# Reading a minibinder's interface with DmsD

DmsD is a bacterial proofreading chaperone of the Tat protein export pathway. The site considered here is mostly helical, with small alanines set among larger hydrophobic side chains, and it takes in several polar residues and neighboring loops.

Target sequence: MSRTAHYAAAFNVLGICYLFPPDDDSNRAAMRLFTLPGFAQQWPCEVDDTLCLQLSRTAAAGTETLKSAWQSLFAGPGALPAPPWGSVYLDAEGLLQGDSTLALSAFLKQERLKLNTPYPEPADHIGLILFQAAVLASEMRGAAVDTTASSQHLMNWLPRYAQRLDTHGNSPFYSALTRLALTTVQSFIKA

The binder has 65 residues and meets DmsD mainly through its third helix.

Starting design: MSEYEKIKKFFEEVRKNPEKFTRKEVEKEYKKIKKIAEKEGAEAAFLYLEIAGFAYPRFEVPGLN

Predicted starting complex, target first:
């Protein structure tokens, strides 16, 4: 597997974890992956032992616990403690569908990239940006284009999302998952 | 070649030449890797998730419409 195809696969795993509910077959498979021996060897970048242990322990909490956390963080009802959309962190009003969302939409239109997912969210949802990054990495359109979603539309807010999640999210699994996302995206961009 | 490795090569070919494969052929192999991933280790689980992520974002990618 090429380096960029390997990162594309990892971005897909991360995207599934955020976008799909934990009782979805694909998300259950992702939760299982984190508990298996050899997870770190399958991942495209180095994952320290502390993070591997945190992922394994928190992914093993069970479907009911993870589903409750997912509903609180991504579905509601009510205000989300760490809203998973880029415009909340990037735009002056801190609302959905801001100027940063329009910039992402223009980029996606320019690249003729259109995602087909069962979960309708604004394009700057963390799970959807990870899928966008996966498509771009796997298609190898050019070094700058291949990193645009991950660098210009995710990394400029992902650290703030991770901090908000740690402070207000009350979910050891999603905090660990987001540390994995940070490590993976940083590693992809820096190479 | 193991069944796992045959499935991996199958999906590599689907990525390269999607119009050479029927939907039924792809669905058959997808069901195989899903069942393997439920019982096997991290390599099979990761492959299944790679394939699932391939299916969702790419149905609307230009050239696959």
């Amino acid at each position: 597997m090429s380096r960029t195809a390997h990162y594309a696969a990892a971005f897909n795993v991360l995207g599934i974890c955020y976008l799909f509910p934990p009782d979805d077959d694909s998300n259950r498979a992702a939760m299982r992956l984190f508990t298996l021996p050899g997870f770190a060897q399958q991942w495209p970048c180095e994952v320290d032992d502390t993070l591997c242990l945190q992922l394994s322990r928190t992914a093993a909490a069970g479907t009911e616990t993870l589903k409750s956390a997912w509903q609180s963080l991504f579905a509601g009802p009510g205000a989300l403690p760490a809203p998973p959309w880029g415009s909340v962190y990037l735009d002056a009003e801190g609302l959905l569908q801001g100027d940063s969302t329009l910039a992402l939409s223009a980029f996606l239109k320019q690249e003729r990239l259109k995602l087909n997912t069962p979960y309708p969210e604004p394009a700057d949802h963390i799970g959807l940006i990870l899928f966008q990054a996966a498509v771009l990495a796997s298609e190898m359109r050019g070094a700058a284009v291949d990193t645009t979603a991950s660098s210009q539309h995710l990394m400029n807010w992902l650290p703030r999302y991770a901090q908000r999640l740690d402070t207000h999210g009350n979910s050891p699994f999603y905090s660990a998952l987001t540390r994995l996302a940070l490590t993976t995206v940083q590693s992809f961009i820096k190479a | 070649m193991s069944e796992y490795e045959k499935i991996k090569k199958f999906f590599e070919e689907v990525r390269k030449n999607p119009e050479k494969f029927t939907r039924k052929e792809v669905e058959k192999e997808y069901k195989k890797i899903k069942k393997i991933a439920e019982k096997e280790g991290a390599e099979a689980a990761f492959l299944y998730l790679e394939i699932a992520g391939f299916a969702y974002p790419r149905f609307e990618v230009p050239g696959l419409n």

All structures and binding outcomes here are computed predictions, and nothing was measured. Each variant is built on the best design so far and compared with it.

## The far end of helix 3

The first variant makes the change E60D, shortening a binder glutamate that rests against target N116. Its predicted grip on the target is looser than before, so E60 stays. The aspartate only grazes N116. Since the charge is the same, the likely problem is reach: aspartate is one carbon shorter.

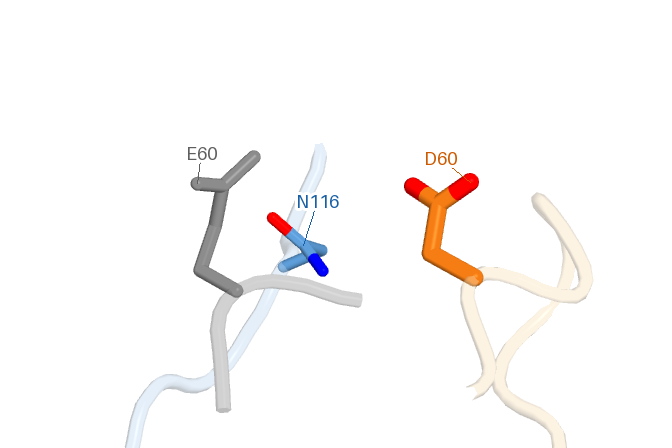
E60D beside target N116, with the earlier binder overlaid on the new pose, the old side chain in gray, the new one in orange and the target in blue. The close-ups each come from a single predicted structure, whose polar contacts are dashed; some don't hold up in repeat predictions, and the text doesn't count them.

Next come Y56S and P57Y together. Binder Y56 lies against target F20 and P118, while P57 just brushes K114, L115 and N116. Here the pair raises predicted binding, and both changes carry forward.

S56 makes only light contact, but Y57 hydrogen-bonds to target N12 and settles against L115, F131 and V135. Tyrosine plausibly suits this patch, offering a ring to the hydrophobic residues and a hydroxyl to polar ones, though this variant cannot separate the two changes.

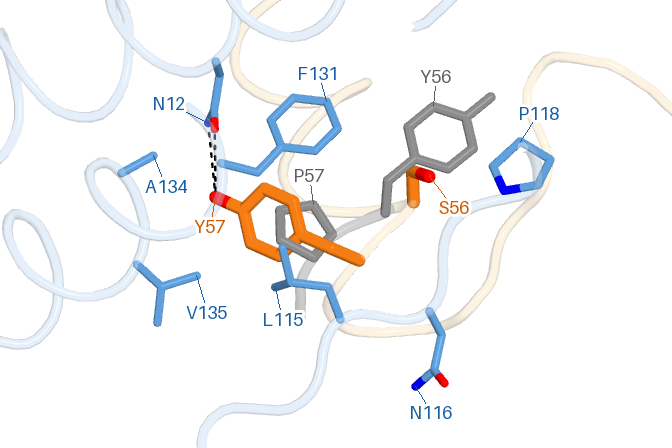
Y56S and P57Y among target N12, L115, N116, P118, F131 and V135.

## The edges of the interface

E38W and L64V alter opposite edges. Binder E38, in helix 2, hardly reaches target R32, and L64, in the tail, leans on D24 and Y119. The variant is expected to bind far less strongly and is dropped.

W38 does cover target A29, R32 and L36, but the backbone hydrogen bonds from binder A37 and E40 to R32 disappear, as does the contact of binder A45 with L33. V64 only skims the target. The bulky tryptophan may disturb the fit around R32, the shorter valine may give up useful contact, or both.

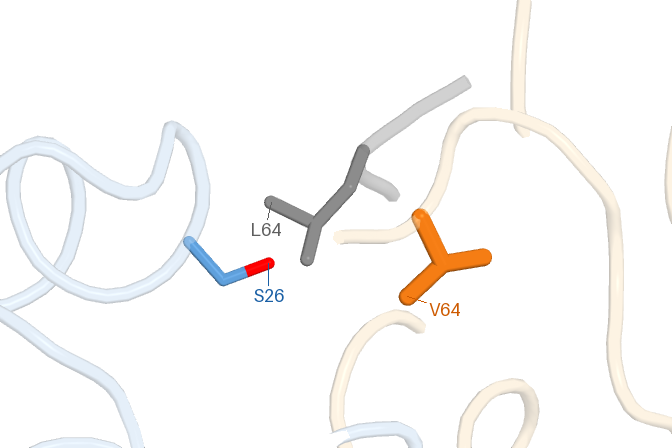
L64V near target S26, with the earlier binder overlaid on the new pose.

A42N and F54S both sit in helix 3, where A42 tucks against target G38 and F54 lightly touches N12. This variant's modelled grip is far looser, and neither change is kept. The binder adopts a different pose, with N42 grazing target Q42 and S54 grazing S26. Asparagine may be too large for the close approach that alanine allows, although losing the phenylalanine could also matter.

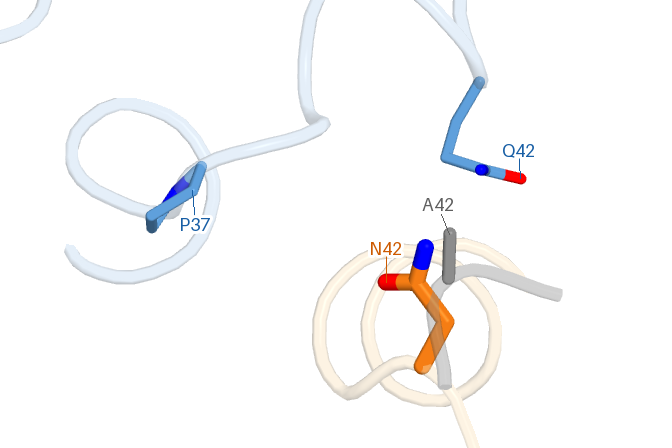
A42N near target P37 and Q42, with the earlier binder overlaid on the new pose.

E60W puts a large aromatic ring in place of the glutamate, which in the best design so far touches and hydrogen-bonds to target N116. Here the change keeps computed binding about steady, so E60 remains. W60 lies against N116 and P118, and the backbone of binder R58 gains a hydrogen bond to N116. These contacts may offset the lost glutamate bond. Taken with E60D, this suggests that reaching the loop matters more than charge.

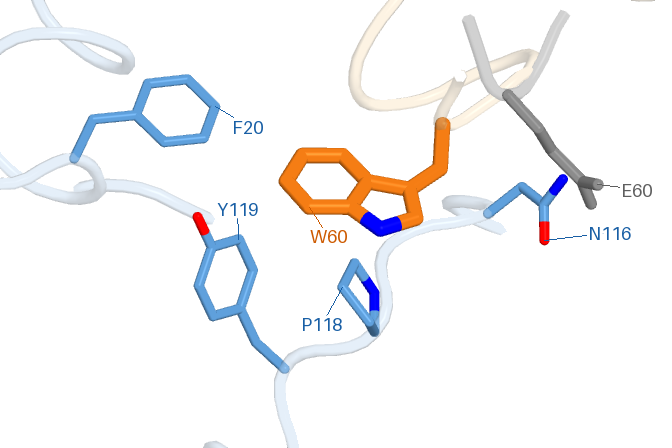
E60W beside target F20, N116, P118 and Y119.

## The helical face

G41I and F46S replace a loop glycine that skims target L36 and a helix 3 phenylalanine nestled among target H6, A9, A10, V13, L33, Q42 and W43. The variant is predicted to bind far less strongly and is set aside.

It cannot be placed reliably on the target, so there are no new contacts to read. A small polar serine would probably leave the phenylalanine's hydrophobic pocket empty, but isoleucine could also strain a loop that depends on glycine's flexibility.

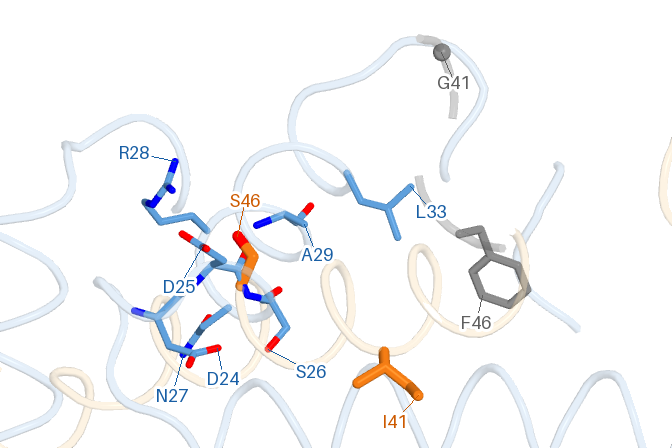
G41I and F46S, with the variant overlaid on the earlier design's pose, near target D24 through A29 and L33.

The next variant combines E50D and P62L. Binder E50 touches target A9 and hydrogen-bonds to N12 through its backbone, while P62 has no lasting target contact. The predicted grip is far tighter than before, and this becomes the best design so far.

D50 keeps the glutamate's contacts and adds a side-chain hydrogen bond to N12, and L62 meets target P118. The shorter acid seems to place its carboxylate well for N12, while leucine adds hydrophobic surface and lifts proline's backbone constraint. Either change could account for the gain.

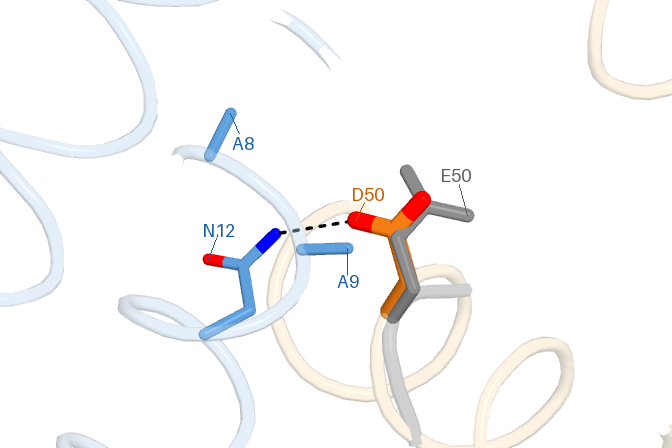
E50D beside target A8, A9 and N12.

Y30R and Y48I remove tyrosines from binder helices 2 and 3. Each hydrogen-bonds to target S26, and Y48 also rests on A29. Here the pair sharply lowers predicted binding, so the tyrosines stay.

Neither replacement holds a steady contact with the target. Although some packing appears elsewhere, binder A37 loses its bond to R32, and Y57 lets go of N12. The tyrosines may help seat the whole binder, but their separate roles are unresolved.

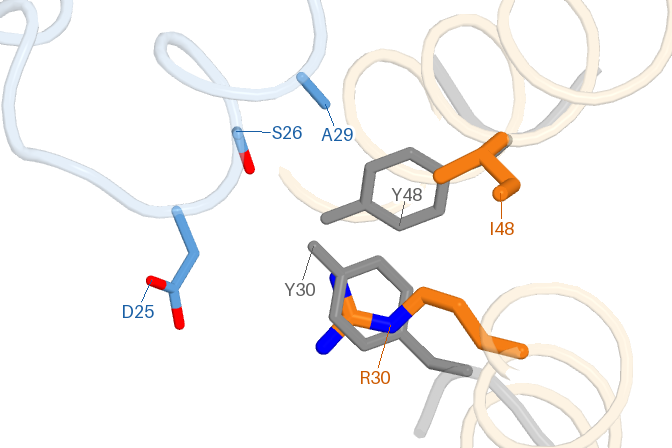
Y30R and Y48I near target D25, S26 and A29.

## The patch around target F131

S56Y returns tyrosine to a position where serine only brushes target F20, F131 and the loop from N116 to P118. The variant is expected to bind more strongly, and the change is kept.

Y56 fits against target L19, F20, Y119 and F131 and hydrogen-bonds to Y119. Elsewhere, binder R15 reaches A5 and S138 and L49 reaches I16, while Y57 loses N12 and F46 loses Q42. Filling this hydrophobic patch is the likely benefit, which suggests that the earlier Y56S and P57Y pair gained despite its serine.

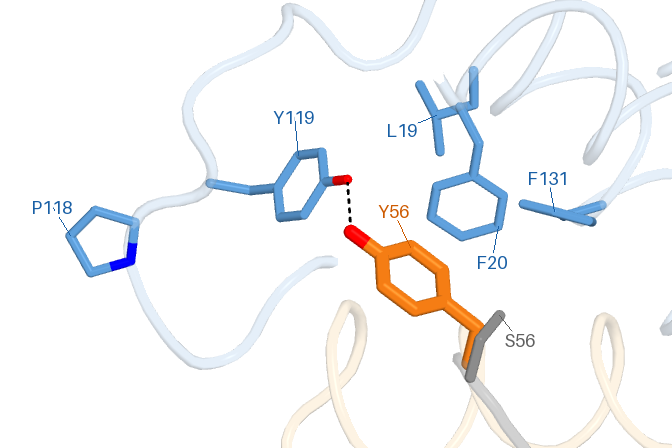
S56Y among target L19, F20, P118, Y119 and F131.

E40F and Y57R come next. Binder E40 bonds to target R32 through its backbone, while Y57 now lies against F131, Q132 and V135 and hydrogen-bonds to the backbone of L113. The modelled grip is far looser, and both changes are discarded.

F40 preserves the backbone bond. R57 bonds to target N12 and touches F131, A134 and V135, but the L113 bond is gone, as are the contacts that binder R15 and L49 had just gained. A charge may be poorly suited to this largely hydrophobic patch, though a cost from F40 cannot be excluded.

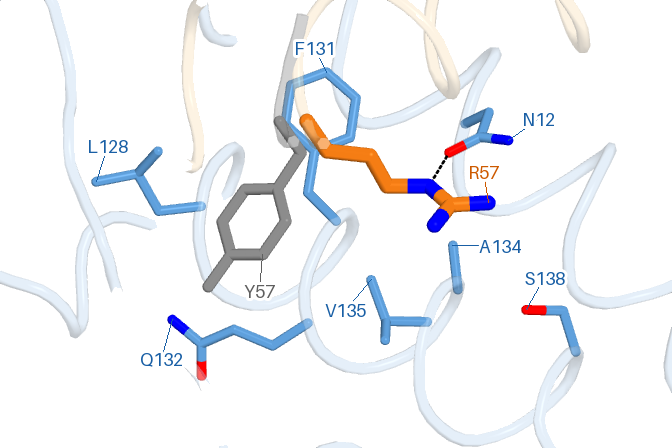
Y57R among target N12, L128, F131, Q132, A134, V135 and S138.

## Around target A29 and R32

E40Q and L49V change that same R32-bonded loop residue and a leucine surrounded by target V13, I16, S26, A29, A30 and L33. Here the pair keeps predicted binding about steady and is not adopted. Q40 retains the bond to R32, as makes sense for a backbone interaction. V49 loses S26 and L33 but holds the rest, and binder F46 picks up L33, perhaps compensating.

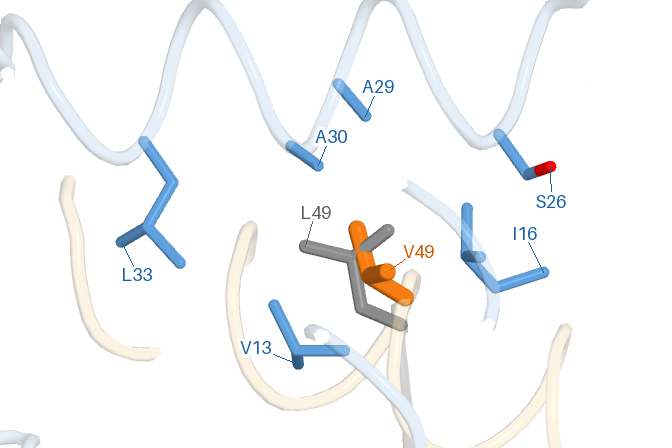
L49V among target V13, I16, S26, A29, A30 and L33.

E38D shortens the helix 2 glutamate that hardly reaches target R32. The variant is predicted to bind about as strongly, so E38 stays. D38 is just as marginal a partner for R32, which probably explains the indifference. A new bond between the backbones of binder V61 and target N116 brings no clear benefit.

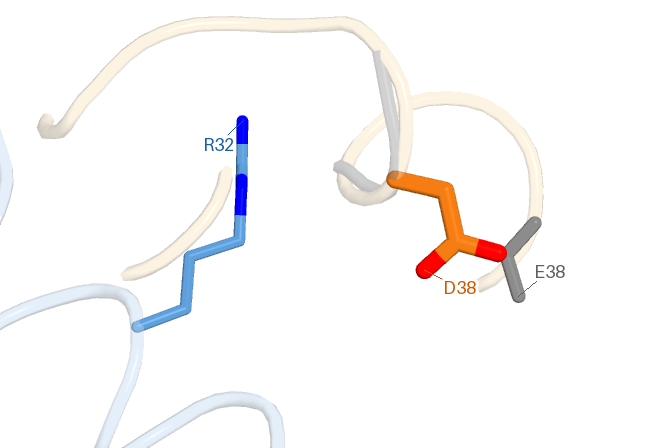
E38D beside target R32.

Y48W and L49A enlarge one binder residue and shrink its neighbor. Y48 rests on target A29, and L49 spans the hydrophobic surface that includes V13, I16 and L33. The computed grip is not appreciably tighter or looser, and the best design so far stands.

A49 touches only target V13 and A29, while W48 covers R28 and A29. Binder E38 gains a salt bridge to R28, though binder K34 brings a like charge close to it. Gains around the tryptophan may balance what the alanine gives up.

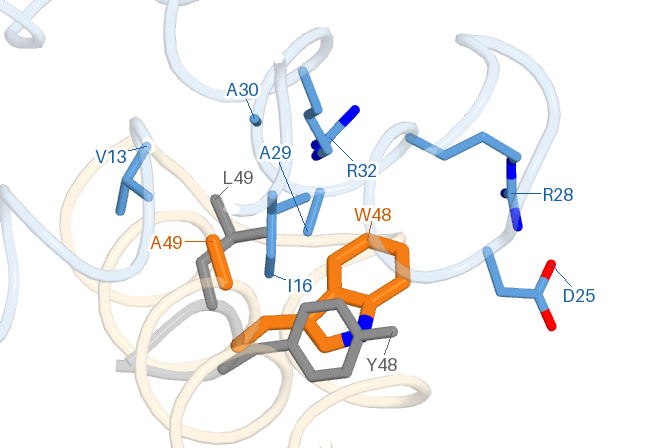
Y48W and L49A near target V13, I16, R28, A29 and A30.

## Between target N12 and F20

G53S adds a side chain where binder helix 3 passes lightly over target N12, I16 and F131. Here the change lowers predicted binding, so glycine stays. S53 presses against those residues and hydrogen-bonds to the backbone of N12, but binder D50 loses its own backbone bond to N12. That bond also vanishes in the L49V and L49A variants without a net cost, so crowding or burial of a polar group may be the better explanation.

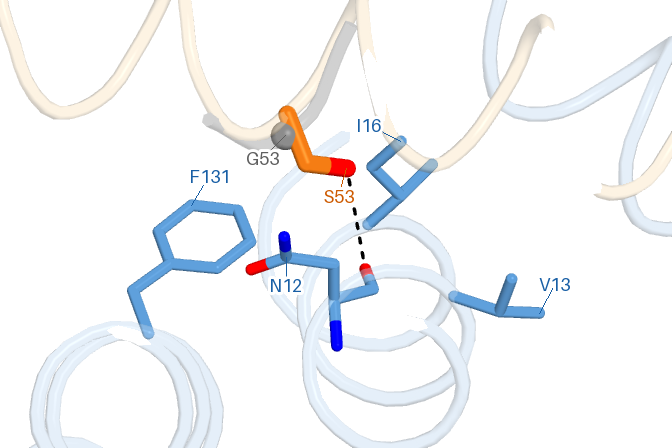
G53S among target N12, V13, I16 and F131.

Y56N replaces the binder tyrosine that contacts target L19, F20, Y119 and F131 and bonds to Y119. The variant is expected to bind far less strongly and is not kept. N56 holds on to F20 alone. Binder R15 loses A5 and S138 and L49 loses I16, although R58 gains a salt bridge to target E139. Like serine, asparagine appears too small and polar to fill this patch.

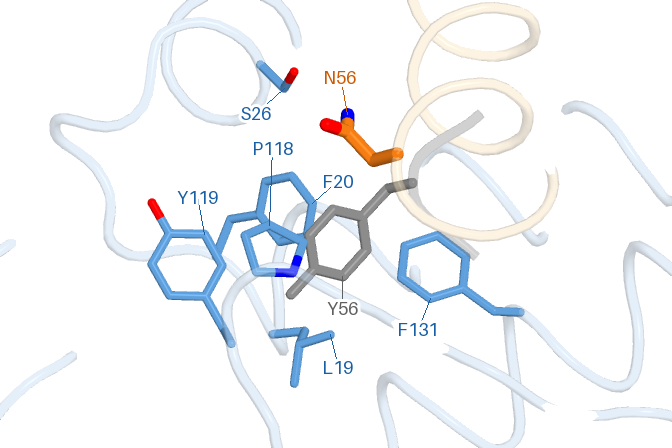
Y56N among target L19, F20, S26, P118, Y119 and F131.

## The whole interface

The best design overall carries E50D, P57Y and P62L, and is predicted to bind far more strongly than the start, with a confidently modelled interface.

Final design: MSEYEKIKKFFEEVRKNPEKFTRKEVEKEYKKIKKIAEKEGAEAAFLYLDIAGFAYYRFEVLGLN

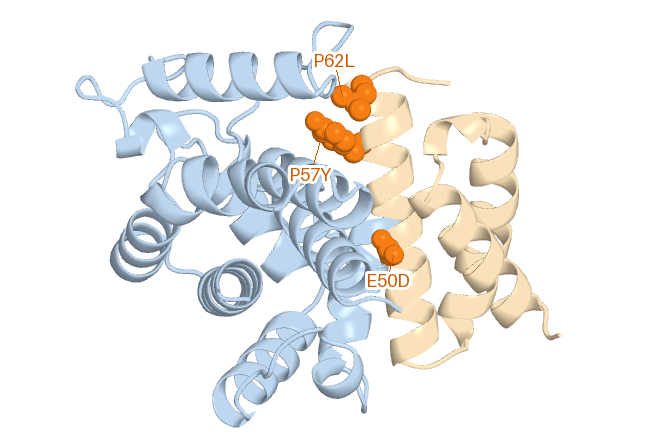
The final complex, with DmsD in pale blue, the binder in pale orange and the side chains changed by E50D, P57Y and P62L as orange spheres.

The predictions favor a helix that presents aromatic side chains to DmsD's hydrophobic patches. Binder F46 sits among target A9, V13 and W43, Y56 against L19, F20 and Y119, and Y57 against F131 and V135. The evidence is clearest for Y56, the only one of these varied alone. Between them, the favored design has a short acid at binder position 50 to bond with target N12, and glycine at 53 where space seems tight.

At the edges, the predictions favor a side chain at binder position 60 long enough to reach target N116. Leucine at 62, which ends up against target L113, shares its support with D50. Position 49 tolerates smaller hydrophobic residues in the pairs tried, and either acid serves at 38.

The predictions argue against small polar residues at 56, serine at 53 and aspartate at 60. With less certainty, because the changes come in pairs, they also discourage serine at 46, arginine at 57, extra bulk at 38 or 42, and stripping the rings from both 30 and 48.